# Varying a minibinder against a SpoIIAA-like protein

The target, a SpoIIAA-like protein from Eubacteriales: MMISHPKGTYTINYNAKERMVYVTPIGLWTNEDFEEYHNQFMEIIGPIICKEPWVIIYDIRKYQFYEPGNLSEEHLDWQAENNLKYRAIITDSDQAKKCLGGISSSKVPQQIFINEDEAIAWLKSKGF

The starting design, a 79-residue minibinder: SNEIIGGIKEDEIRKDAEELADLIKAGKATKEDYKRISEKYKNEDALVAFLKFVIARMASMLSFIEQIILAQNILKKMQ

The target's site combined hydrophobic strand residues (Y58, I89, I112), a loop bearing I60, Y63 and F65, and a helix bearing Q95, A96, K98, C99 and L100. The binder's fourth helix reached all of these regions, while its third lay against the target helix. Structures and outcomes alike were computed rather than measured.

## Trial 1: E44H

With E44H, the binder's predicted affinity for the target fell. On the third helix, E44 had formed a salt bridge with target K98, despite lying near the like-charged D94. Histidine rested against target K98 and C99 but, being mostly neutral, probably could not replace that attraction.

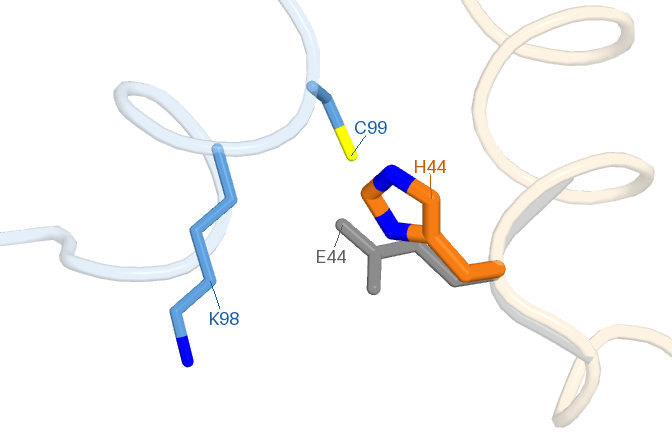
E44H near target K98 and C99, with the old binder laid onto the new pose (old side chain gray, new orange, target residues blue). These views use one predicted model apiece and draw its polar contacts as dashes; the text counts only contacts that most of the models share.

## Trial 2: K52I/I69Y

After K52I/I69Y, modelled binding moved sharply downward. Binder K52 had touched target C99, and I69, on the fourth helix, had nestled against target I60, Y63 and F65. The variant could not be placed reliably, so crowding of that loop by tyrosine was only a possible cause.

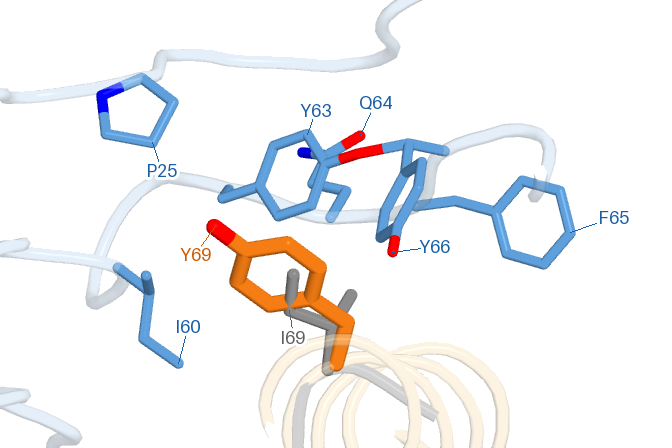
I69Y among target I60, Y63, Q64 and F65.

## Trial 3: I65W/Q67V

With I65W/Q67V, predicted binding went down steeply. On the fourth helix, I65 had fitted against target Y58, L76 and I89, and Q67 against L100. Tryptophan may have been too bulky, but the new pose was uncertain and valine could equally have been responsible.

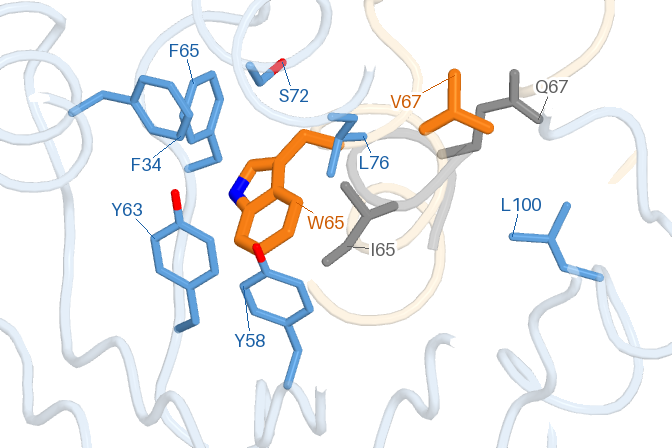
I65W/Q67V laid onto the earlier pose, with target Y58, L76 and L100.

## Trial 4: E66R/Q72R

With E66R/Q72R, computed binding weakened greatly. Binder E66 had only grazed the target, whereas Q72, further along the fourth helix, had hydrogen-bonded to target T91 and the backbone of I60 and Y63. Arginine's longer side chain cannot accept hydrogen bonds as glutamine's does, a plausible problem, though no dependable pose emerged to show it.

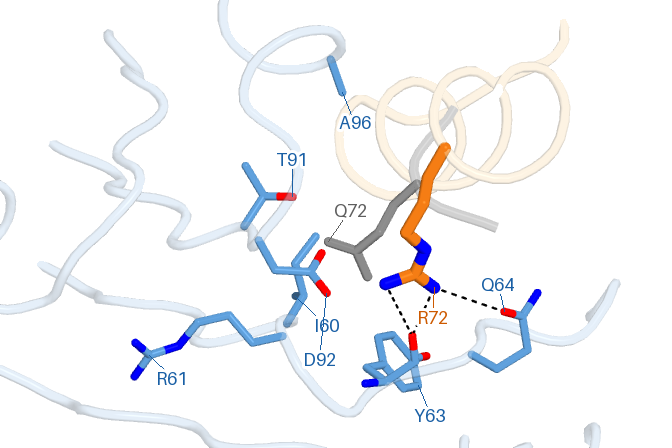
Q72R near target I60, Y63, T91 and D92.

## Trial 5: I68F/Q72I

I68F/Q72I was predicted to leave a far poorer binder. Binder I68 had sat among target I60, I89, L100 and I112, where a rigid ring might not fit, and isoleucine at 72 lacked glutamine's hydrogen-bonding amide. The variant's contacts were too uncertain to interpret.

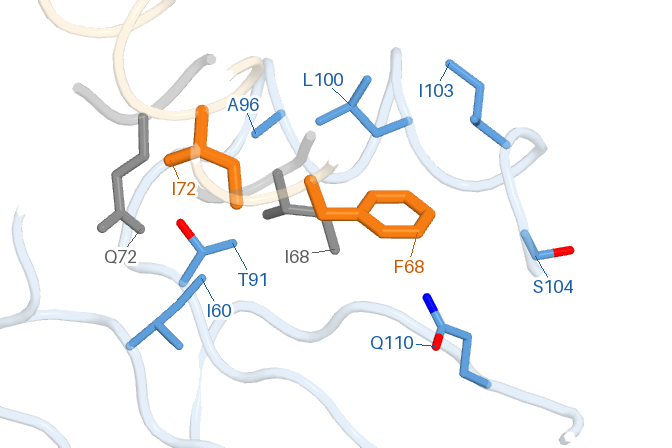
I68F/Q72I with target I60, T91, A96 and L100.

## Trial 6: K52W/Q72Y

Carrying K52W/Q72Y, the binder was expected to bind less readily. W52 hydrogen-bonded to the backbone of target C99 and touched G102 and I103. Y72 bonded to target D92 and the R61 backbone in place of glutamine's partners. The new contacts apparently did not repay the losses, which included binder F64's contact with target I89.

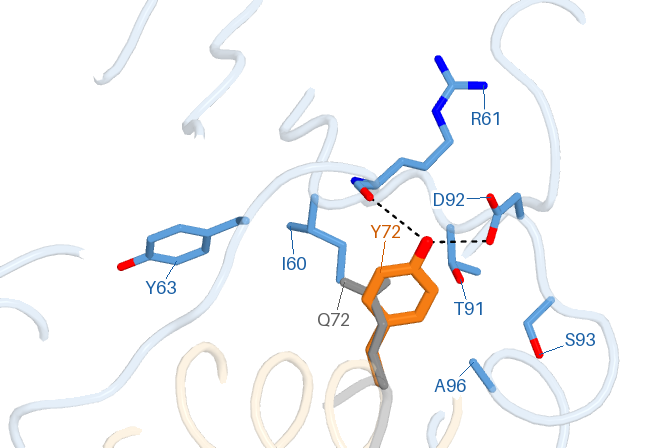
Q72Y beside target I60, R61, T91 and D92.

## Trial 7: S63L/Q72R

With S63L/Q72R, predicted affinity fell. S63, in the loop before the binder's fourth helix, had only skimmed target E73 and L76. The new pose was unreliable, but another decline on replacing Q72 suggested that its hydrogen bonds mattered.

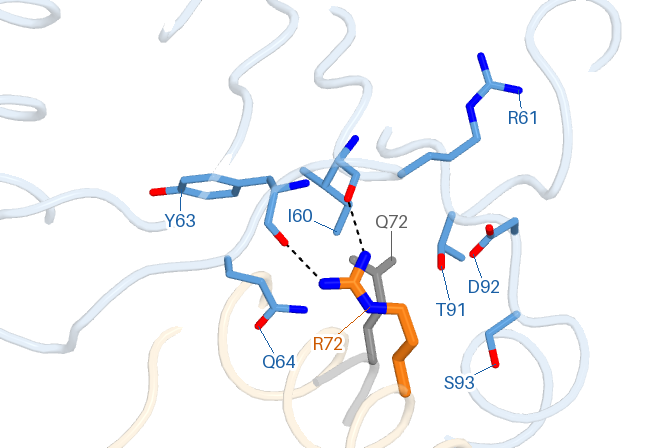
Q72R with target I60, R61, Y63 and T91.

## Trial 8: I55Q/I69A

After I55Q/I69A, modelled binding moved neither clearly up nor down. On the third helix, Q55 kept the contact with target L100 and added C99. A69 retained target Y63 but lost I60 and F65. Binder L62 now lay against F65, perhaps compensating for the smaller side chain.

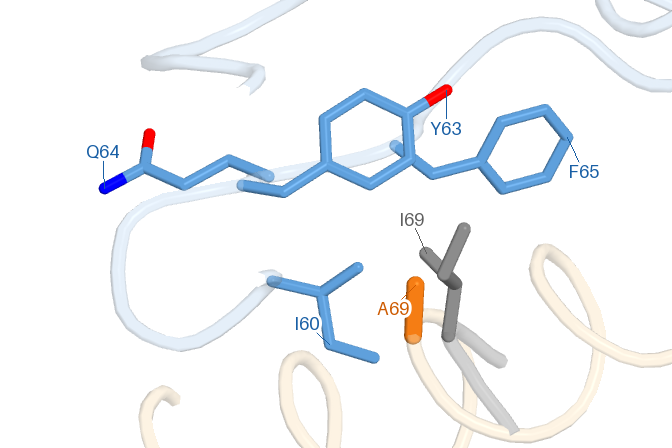
I69A facing target I60, Y63, Q64 and F65.

## Trial 9: V48I/F64L

With V48I/F64L, predicted binding more or less stayed put. On the third helix, I48 reached target Q95 and C99, where valine had made only glancing contact. On the fourth, L64 kept target Q110 but lost the ring's contacts with I89, L100, I103 and I112. A gain and a loss may have cancelled.

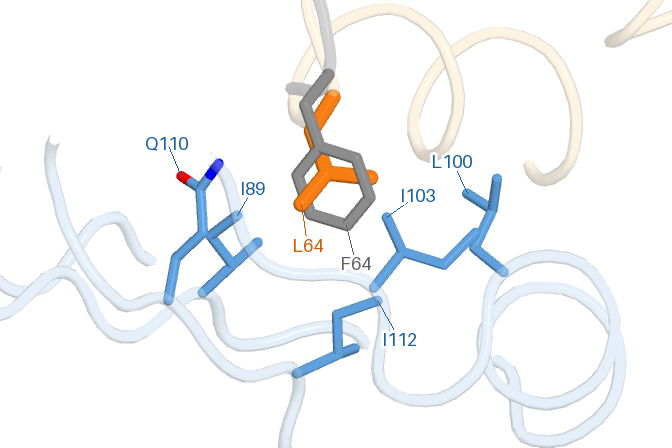
F64L among target I89, L100, I103, Q110 and I112.

## Trial 10: E44N/E66S

With E44N/E66S, computed binding weakened. N44 gave up the salt bridge with target K98, while S66, like the glutamate before it, hardly met the target. The lost charge pair seemed the likelier cause. The starting sequence remained the best design so far.

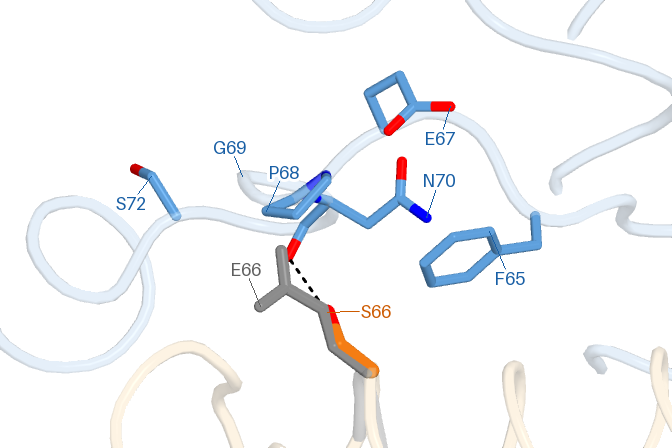
E66S near target F65, G69, N70 and S72.

## Trial 11: I55Y/A71W

I55Y/A71W was predicted to make a much poorer binder. Binder I55 and A71 had lain against L100 and A96 of the target helix, respectively. Large rings may have pushed the helices apart, although no trustworthy pose was available to check this.

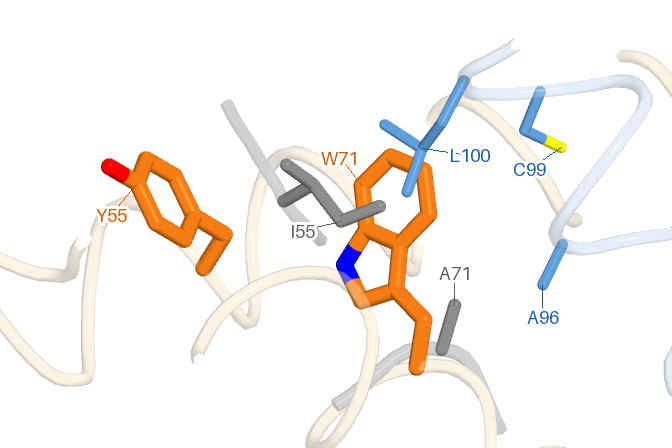
I55Y/A71W beside target A96, C99 and L100.

## Trial 12: I69V/K76R

Carrying I69V/K76R, the binder was expected to bind more readily. V69 kept isoleucine's contacts with target I60, Y63 and F65. Late in the fourth helix, K76 had scarcely reached target Q64, but R76 formed a salt bridge with D92 and a hydrogen bond to the R61 backbone. Arginine's broad charged tip can serve several partners, which may explain the gain, though neither change was tested alone. Both were carried forward.

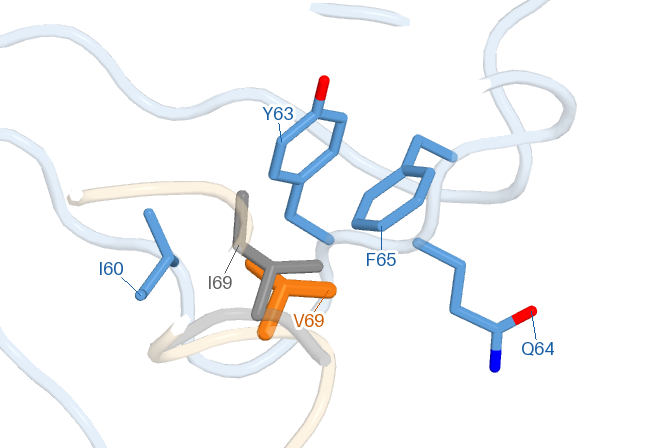
I69V against target I60, Y63, Q64 and F65.

## Trial 13: V69M

With V69M, predicted affinity fell below that of the best design so far. Methionine touched the same target residues, and binder Q72 and R76 even gained hydrogen bonds to the target's Y63 backbone, so the contacts did not explain the drop. A long, flexible side chain may have cost more to hold in place.

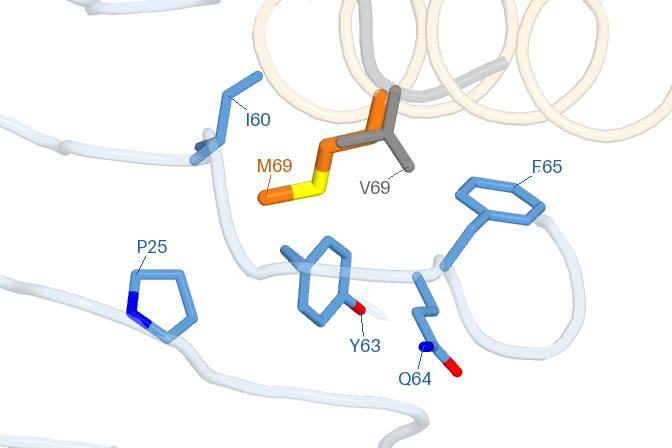
V69M with target P25, I60, Y63 and F65.

## Trial 14: E44Q/I68V

After E44Q/I68V, modelled binding hardly moved. Q44 lost the salt bridge with target K98, while V68 kept isoleucine's hydrophobic partners and also touched target T91. Valine may have offset a cost at position 44, or both changes may have mattered little. The pair was not kept.

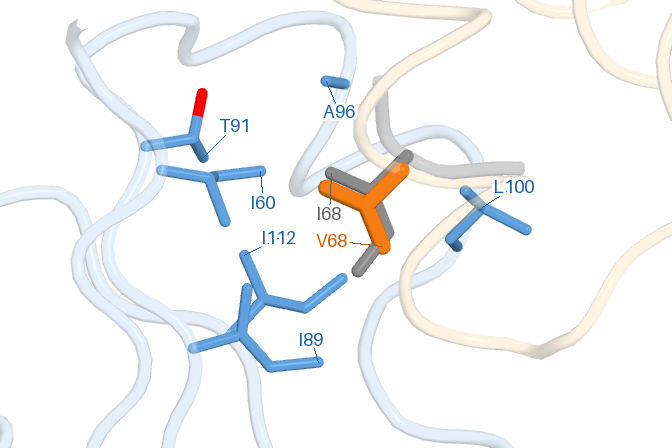
I68V among target I60, I89, T91, L100 and I112.

## Trial 15: V48I

With V48I, predicted binding went up. Valine had rested against target K98, whereas isoleucine met Q95 and C99, its extra carbon probably filling the space between the helices better. This supported the idea that F64L had masked a gain in trial 9. V48I was carried forward.

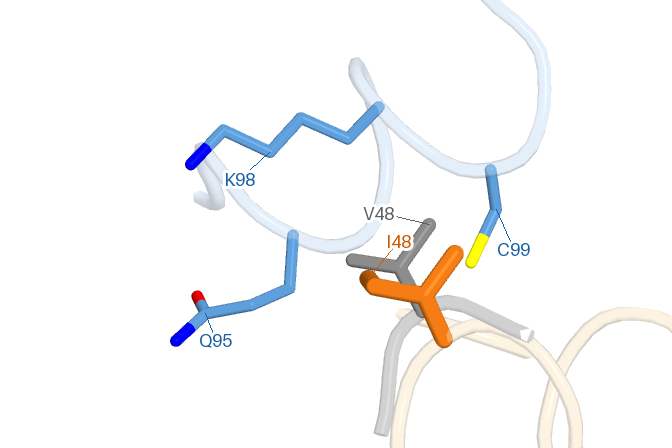
V48I beside target Q95, K98 and C99.

## Trial 16: Q67V

With Q67V, computed binding weakened greatly. Both side chains touched target L100, leaving the loss unexplained by contacts. Valine branches close to the backbone and may have suited this spot in the helix poorly. The same change could have contributed to the decline in trial 3.

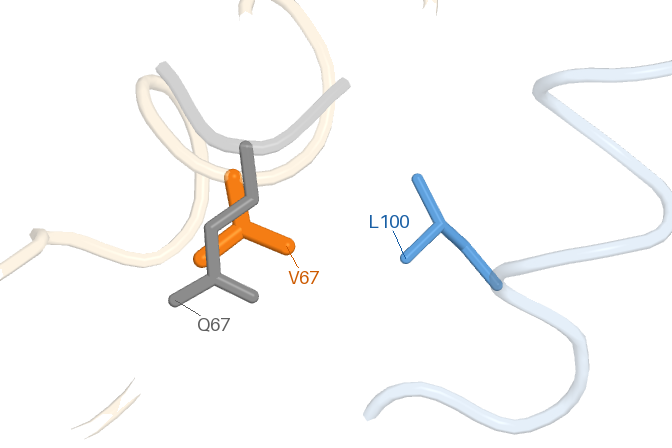
Q67V next to target L100.

## Trial 17: K52R/I68V

Against the best design so far, K52R/I68V was predicted to give a better binder. R52 kept lysine's contact with target C99 and added hydrogen bonds to the backbone of K98 and C99. V68 still met target I60, I89, L100 and I112, though not T91. The added bonds, the smaller side chain or both may have helped, and both changes were kept.

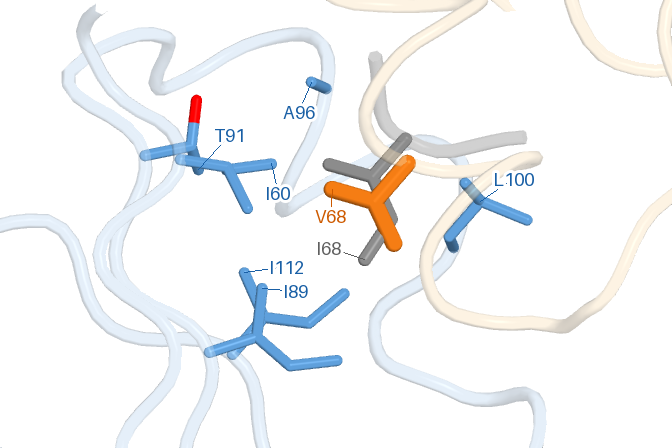
I68V surrounded by target I60, I89, L100 and I112.

## The final design and what the target favors

The best design overall carried V48I/K52R/I68V/I69V/K76R and had a confidently modelled interface. It was predicted to bind far better than the start.

Its sequence: SNEIIGGIKEDEIRKDAEELADLIKAGKATKEDYKRISEKYKNEDALIAFLRFVIARMASMLSFIEQVVLAQNILRKMQ

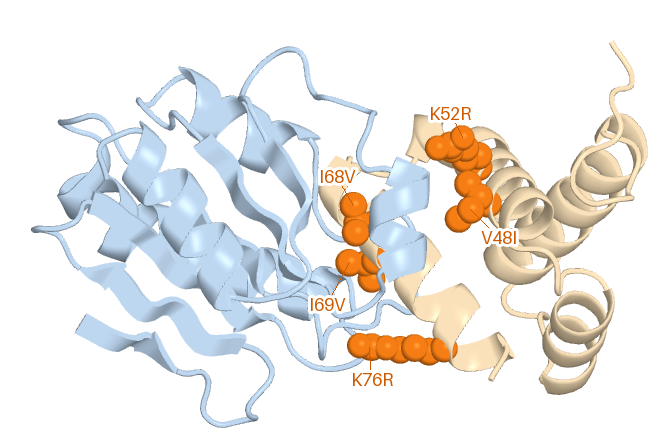
The whole final complex, with the target pale blue, the binder pale orange and side chains that differ from the start as orange spheres.

The predictions favored a hydrophobic face on the binder's fourth helix: phenylalanine at 64, isoleucine at 65, compact valines at 68 and 69, and alanine at 71. On the third helix, isoleucines at 48 and 55 covered the target helix, and the benefit of I48 was seen in isolation.

Around that face, they favored polar side chains with specific target partners: E44 for K98, R52 for the backbone of K98 and C99, Q72 for T91 and the backbone of I60 and Y63, and R76 for D92 and the R61 backbone.

They disfavored E44H, V69M and especially Q67V, each tested alone. Every variant that replaced Q72, or put an aromatic ring at 55, 65, 68, 69 or 71, also had poorer predicted binding, although those changes always came in pairs. Overall, the predictions favored a close fit without much added bulk at the centre, and hydrogen bonds and charge pairs around it.